# Antibody mutations against an HPF/RaiA family protein

The target is an HPF/RaiA family ribosome-associated protein from Burkholderiales.

Target sequence: MQVLFKPRHPQAIDLREMTERRVRFVLRRLGQTIPRAEIQMSDVNGPRGGADKRCQVALHTDGLRPVVVSSAAGDWRTALDDALARAARFLLRLRRRSTDSRRLRQRPIQYEL

Starting antibody Fv, each chain numbered sequentially: VH: QVQLVQSGAEVKKPGSSVKVSCKASGGTFSRHPLSWVRQAPGQGLEWMGWIFSYYRDTNYAQKFQGRVIITADESSNTAYMELNSLKSEDTAVYYCAKAGSRYSSGSSNSNSQAFDIWGQGTMVTVSS VL: DIVLTQTPLSLPVSLGDQASISCRSSQSLLYSDGETYFHWYLQKPGQSPKLLIYKASNRASGVPDRFSGSGSGTDFTLKISRVEAEDLGVYFCSQLGKDMRYTFGAGTKLELK

The predicted pose of the binder on its target:
Amino acid sequence: MQVLFKPRHPQAIDLREMTERRVRFVLRRLGQTIPRAEIQMSDVNGPRGGADKRCQVALHTDGLRPVVVSSAAGDWRTALDDALARAARFLLRLRRRSTDSRRLRQRPIQYEL
Amino acid sequence: QVQLVQSGAEVKKPGSSVKVSCKASGGTFSRHPLSWVRQAPGQGLEWMGWIFSYYRDTNYAQKFQGRVIITADESSNTAYMELNSLKSEDTAVYYCAKAGSRYSSGSSNSNSQAFDIWGQGTMVTVSS
Amino acid sequence: DIVLTQTPLSLPVSLGDQASISCRSSQSLLYSDGETYFHWYLQKPGQSPKLLIYKASNRASGVPDRFSGSGSGTDFTLKISRVEAEDLGVYFCSQLGKDMRYTFGAGTKLELK
């Protein structure tokens, strides 16, 4: 799984290693089915101290449209973890609708996220 | 510690393109954004864009989107700025500048992203 | 785009004078991380710009203590307590936006009367 990180905030510039570690950990049971993950960290217009740190997660898969999820929180780690969890759940729902794959039932993602 | 050395002056015709190089020595710029900034004669500074080689990422000022291409060659420790469809108003000195991350005033890990190292500038003249 | 307006555009002084240069931002530069990515540069005749002040109030290495920066939000000031000949040139304010894009003020020329 390739992890691409796009810092769109000065304080996000040094967050690559944390981001890659979290992406690989959260998606470890889906990793061979997700050739590429893109993570963008930015600021949203909001009051100081609010849920103003945005993380967008795009999961690219073979034969499916990319799953794109955005979350906002008071810090990027929380926004990232929420976006990853939501993206993983959404991808599993799309796969259940498109195929009757026994591989996904033997490794249910909801017990690992 | 890091020095940025740019390619020499160029004279170009309208409608052509220019590619200016910026070579780092005494270190690398790959872990920091490297920007291109231009200055028309008697005018102020105008930011054009940056490349962040570590992330293989670029960001351009809206004014230059579609005309500027910023690239880097990590093996030669060199960045490039290509400006297409040149006009007389593109006559300027073109600087490369590295974003600095830390300035100590008793505080560590200050990430300012100010331009702490500048190239010497490259004069590009577009003569009609 | 965030516009920075510098005043004055030209500041004639005598050596030993106090000098004050203003920069006003079209939007608040106080960001969600509590930081302000606002900087001052000096360009001496025939030279590349050099960093003077970073993050509104911090002197860069080697900058004399007669230079001080202040301000927050939209209004920023650079002060020189006693102008010396080596301080002559053009002063630029700059900012880094939430989209990781820079803008500069038009510059203030500090020159002898």

All structures and binding effects here are computed predictions, not experimental findings.

## Step 1

Problem: Does light M to N at position 100 make the antibody less effective at binding?

Solution: Yes, it is predicted to be less effective. Neither version is placed reliably on the target, so contacts cannot explain why. The starting sequence remains the working design.

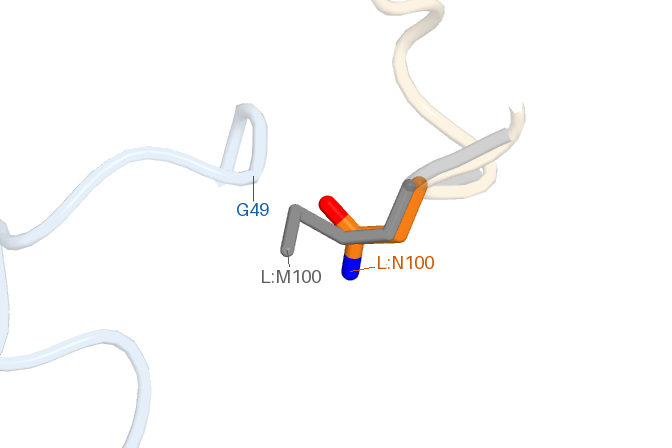
Light M to N at position 100 near target G49, with the old binder laid onto the new pose (old side chain gray, new orange, target blue). In every panel, a dashed line is a polar contact in that particular model; the text goes by what most predictions agree on, which may be fewer bonds.

## Step 2

Problem: Do heavy Q to M at position 113 and light K to R at position 98 together improve, impair or maintain binding?

Solution: They improve predicted binding and are both kept. A credible pose emerges, with heavy M113 against target P10 and light R98 against target D43. Neither mutation can be credited alone.

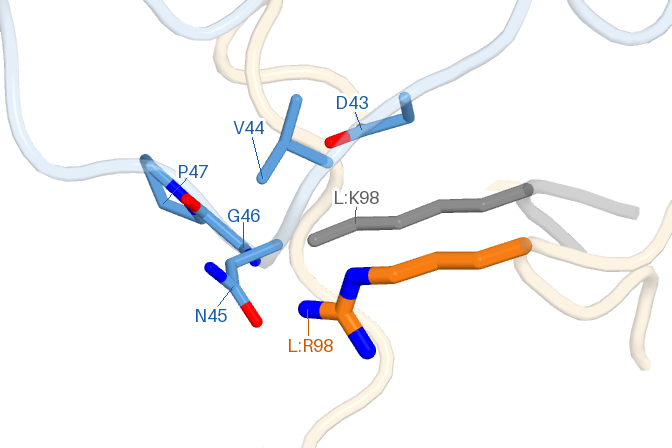
Light K to R at position 98, with target D43 through P47.

## Step 3

Problem: Should I worry that heavy Y to W at position 55 might wreck binding?

Solution: Yes, binding is predicted to worsen greatly, so the tyrosine stays. Heavy Y55 rests against target F5, P7 and R16 and hydrogen-bonds to the target I13 backbone. With tryptophan the pose becomes uncertain, perhaps because the larger ring fits poorly.

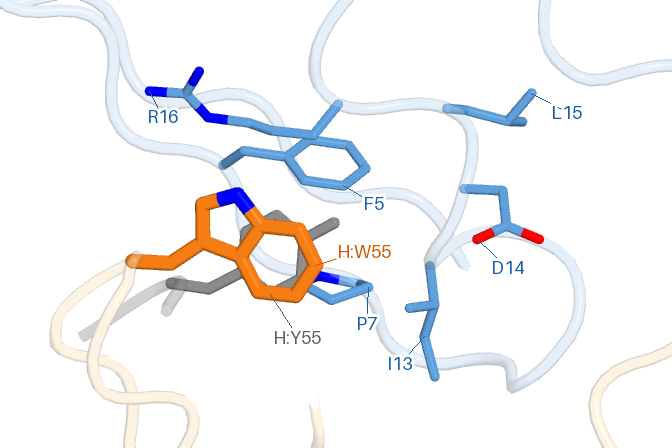
Heavy Y to W at position 55, with target F5, P7, I13 and R16.

## Step 4

Problem: Might a variant with heavy Y to W at position 55, heavy D to E at position 57 and light R to K at position 98 bind more poorly?

Solution: Yes, much poorer binding is expected, and none is kept. The mutations alter heavy Y55's packing site, heavy D57's salt bridge to target R8 and light R98's contact with target D43. No reliable pose remains, as with tryptophan alone.

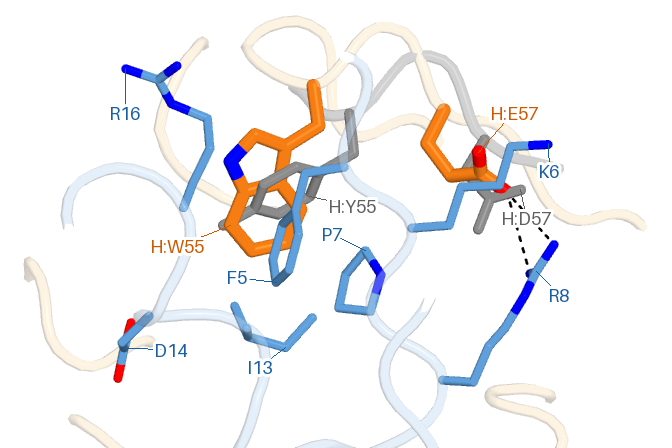
Heavy Y to W at position 55 and D to E at position 57, with target F5 through R8 and R16.

## Step 5

Problem: Relative to the working design, would light L to V at position 30 raise or lower binding?

Solution: It is predicted to raise it, and valine is kept. The shorter side chain gives up leucine's contact with target P47, while light S32 gains a hydrogen bond to target H9. The benefit may come indirectly, from how the loop settles.

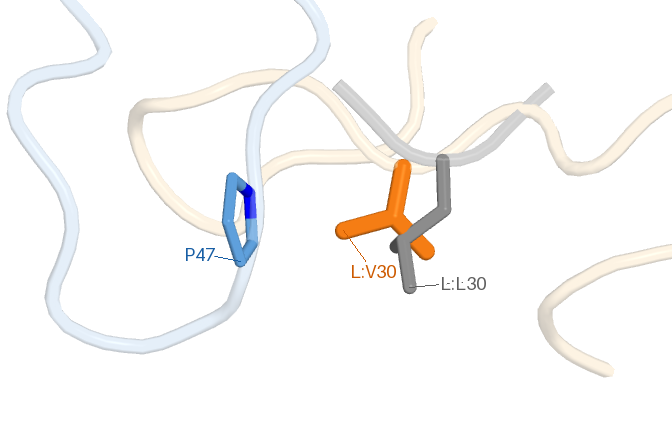
Light L to V at position 30, with target P47.

## Step 6

Problem: Do heavy Y to H at position 54 and heavy N to D at position 111 make binding less effective?

Solution: Yes, by prediction, so both are dropped. Heavy H54 adds a hydrogen bond to target R16, but heavy D111 loses asparagine's faint contacts with target P10, I13 and D14. Heavy W50 and T58 also let go of target R8.

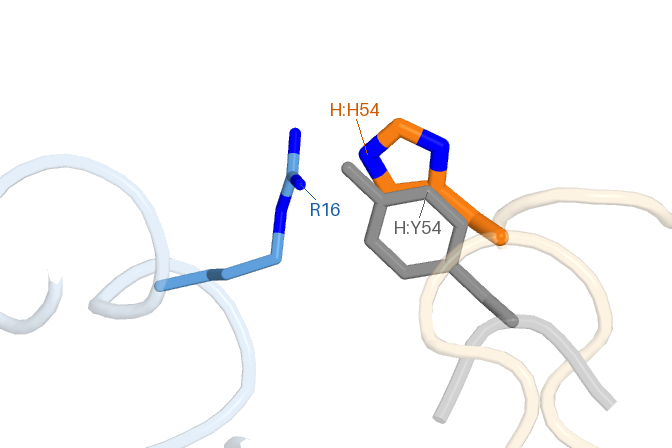
Heavy Y to H at position 54, with target R16.

## Step 7

Problem: Is light Y to L at position 31 likely to improve, impair or maintain binding?

Solution: Modelled binding improves, and leucine joins the working design. It loses tyrosine's contact with target H9 but holds target P10. Light L96 now reaches that proline and heavy N59 reaches target R8, suggesting that a smaller residue permits a closer fit.

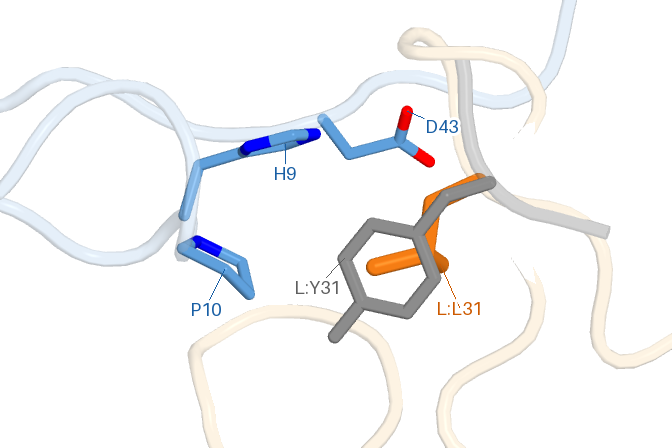
Light Y to L at position 31, with target H9, P10 and D43.

## Step 8

Problem: Might reverting light V to L at position 30 give poorer binding?

Solution: No, similar binding is expected, and valine stays. Leucine only grazes target R48, while valine has no lasting target contact. Valine's earlier advantage may have depended on its neighbours.

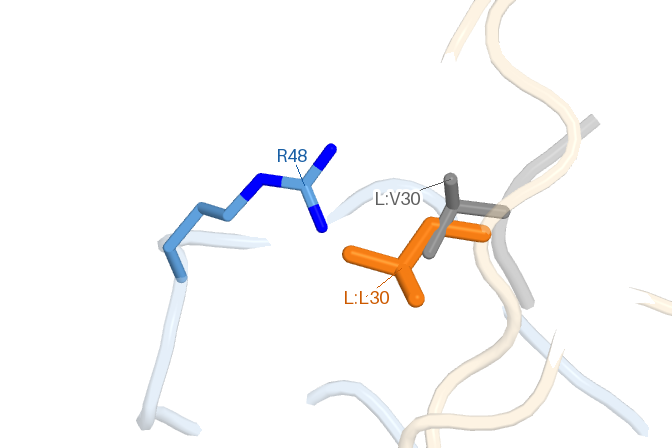
Light V to L at position 30, with target R48.

## Step 9

Problem: Would light R to K at position 98 raise or lower binding relative to the working design?

Solution: Neither; predicted binding is about unchanged, and arginine stays. Light R98 forms a salt bridge with target D43 and a hydrogen bond to target N45, whereas lysine merely brushes D43. These bonds apparently add little net benefit.

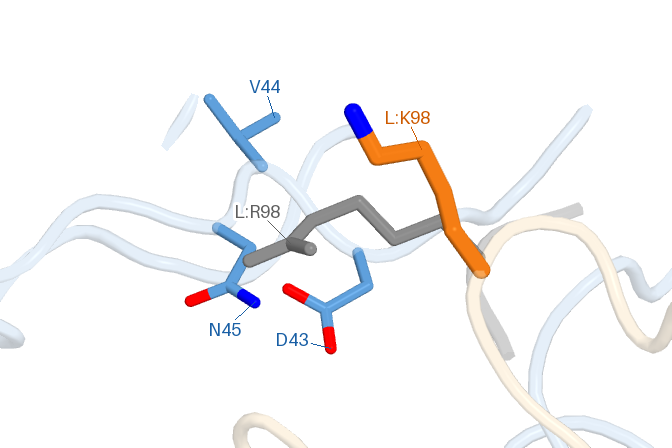
Light R to K at position 98, with target D43, V44 and N45.

## Step 10

Problem: Does heavy Y to W at position 55 make the current working design less effective?

Solution: Yes, predicted binding falls, and the mutation is dropped. Tryptophan still meets target F5 and R16 but loses target P7 and the bond to the I13 backbone. Despite gains elsewhere, heavy W50 and N59 leave target R8, again suggesting awkward bulk.

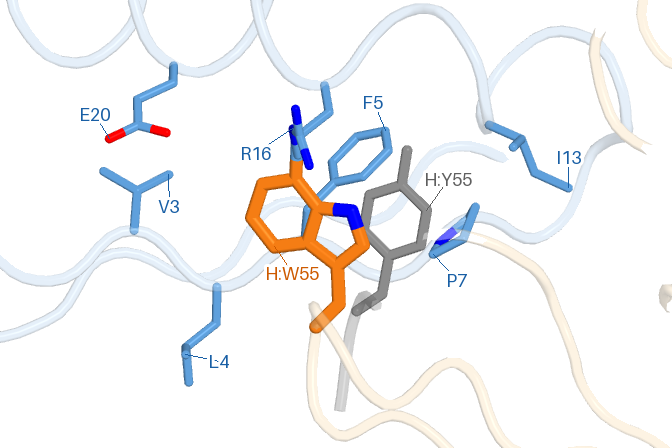
Heavy Y to W at position 55, with target F5, P7, I13, R16 and E20.

## Step 11

Problem: Does light S to G at position 32 improve, impair or maintain binding?

Solution: It is expected to impair it, so serine stays. Light S32 hydrogen-bonds to target H9, D43 and K53 and lies against D52. Glycine, lacking a side chain, retains only a bond from its backbone to D43 and may also loosen the loop.

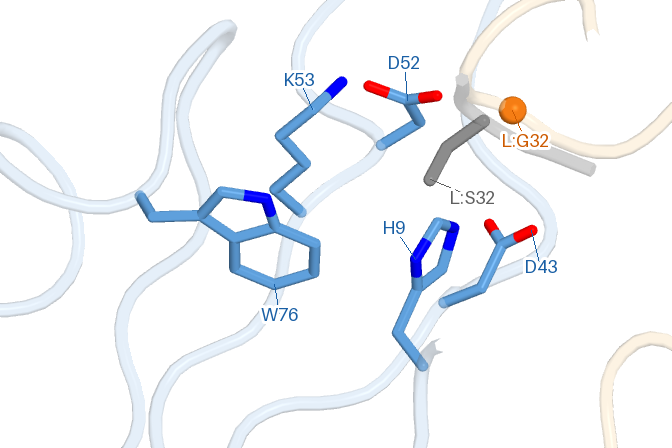
Light S to G at position 32, with target H9, D43, D52 and K53.

## Step 12

Problem: Should I worry about combining heavy M to H at position 113, light V to L at position 30 and light R to K at position 98?

Solution: Yes, binding is predicted to worsen sharply, and none is kept. Heavy M113 sits against target P10 and I13, while the variant has no dependable pose. Each light mutation is neutral alone, which points to histidine in this setting or to the combination.

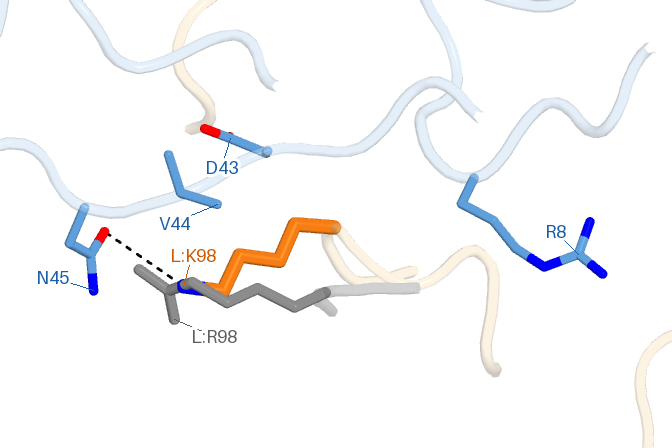
Light R to K at position 98, with target R8, D43 and N45.

## Step 13

Problem: Might heavy D to I at position 57 with light M to L at position 100 bind more poorly?

Solution: Yes, far poorer binding is expected, and both are dropped. Light L100 adds contact with target P10, but uncharged heavy I57 cannot keep the salt bridge to target R8. Heavy W50, T58 and N59 also lose that arginine, a plausible cause, though neither mutation is tested alone.

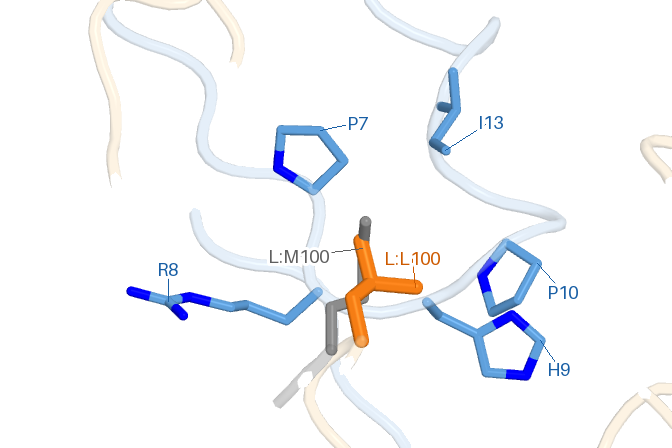
Light M to L at position 100, with target R8, H9 and P10.

## Step 14

Problem: Compared with the working design, would light Y to I at position 37 raise or lower binding?

Solution: It is predicted to lower it greatly, so tyrosine stays. Its ring lies against target P10, which isoleucine scarcely reaches; aromatic faces often suit proline. Although light D33 gains a bond to target Q11, heavy M113 loses target P10, and heavy W50 and N59 lose target R8.

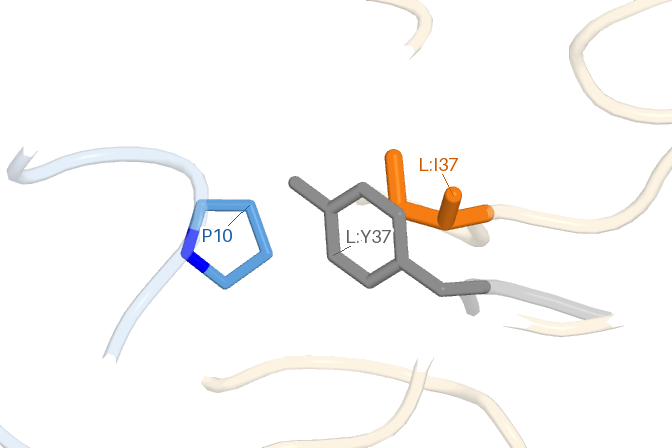
Light Y to I at position 37, with target P10.

## Step 15

Problem: Does heavy Y to L at position 55 make binding less effective?

Solution: No, it is modelled as about equally effective, and tyrosine stays. Leucine preserves the packing against target F5, P7 and R16. The bond to the target I13 backbone and some contacts with target R8 disappear, so they seem dispensable here.

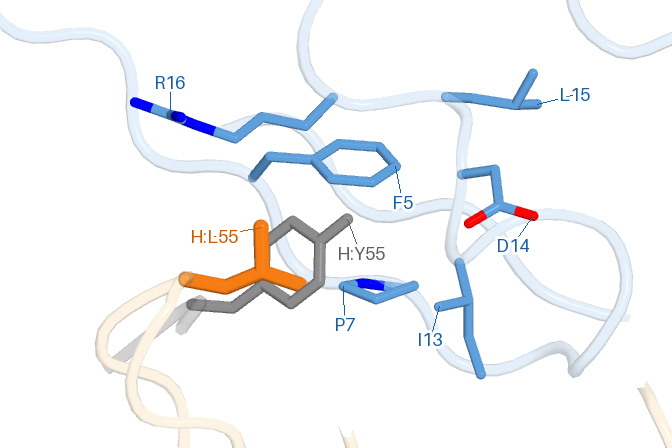
Heavy Y to L at position 55, with target F5, P7, I13 and R16.

## Step 16

Problem: Do heavy Y to E at position 55, heavy M to H at position 113 and light S to Y at position 32 together improve, impair or maintain binding?

Solution: They greatly improve predicted binding, and all are kept. The pose shifts. Heavy E55 trades target P7 and I13 for L4 and K6, bonds to the target F5 backbone and forms a salt bridge with target R16. Heavy H113 stays against target I13 and now hydrogen-bonds to the P10 backbone.

Light Y32 covers serine's former partners and extends to target Q11 and W76. Elsewhere, heavy R31 pairs with target E20, and heavy Y54 moves from target R16 to Q2. Matched charges and broader packing may explain the gain, but no mutation's share is isolated.

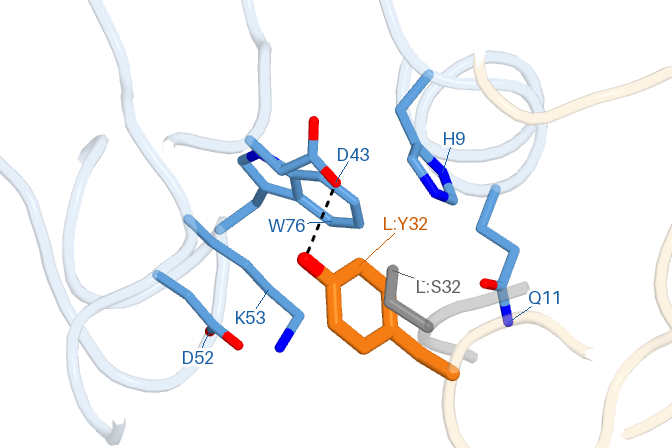
Light S to Y at position 32, with the old binder laid onto the new pose and target H9, Q11, D43, D52, K53 and W76.

## What the target wants

The best design overall comes from step 16: VH: QVQLVQSGAEVKKPGSSVKVSCKASGGTFSRHPLSWVRQAPGQGLEWMGWIFSYERDTNYAQKFQGRVIITADESSNTAYMELNSLKSEDTAVYYCAKAGSRYSSGSSNSNSHAFDIWGQGTMVTVSS VL: DIVLTQTPLSLPVSLGDQASISCRSSQSLVLYDGETYFHWYLQKPGQSPKLLIYKASNRASGVPDRFSGSGSGTDFTLKISRVEAEDLGVYFCSQLGRDMRYTFGAGTKLELK

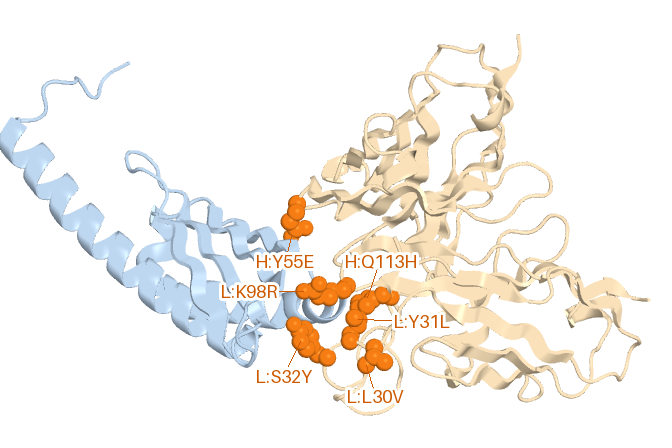
The whole final complex, with the target pale blue, the binder pale orange and side chains that differ from the start as orange spheres.

The predictions favor enclosing target P10 with aromatic and nonpolar side chains: light Y37 especially, along with light L31, L96 and M100. They also favor complementary charges, with heavy D57 facing target R8, heavy E55 facing target R16 and heavy R31 facing target E20. Heavy E55, the hydrogen-bonding heavy H113 and the broad ring of light Y32 are supported only as a set.

Before that set is added, light position 30 accepts valine or leucine once light L31 is present, light 98 accepts arginine or lysine, and heavy 55 accepts tyrosine or leucine.

The predictions disfavor tryptophan at heavy 55, glycine at light 32, isoleucine at light 37 and asparagine at light 100. Replacing heavy D57 also looks risky, though that evidence comes only from combined mutations.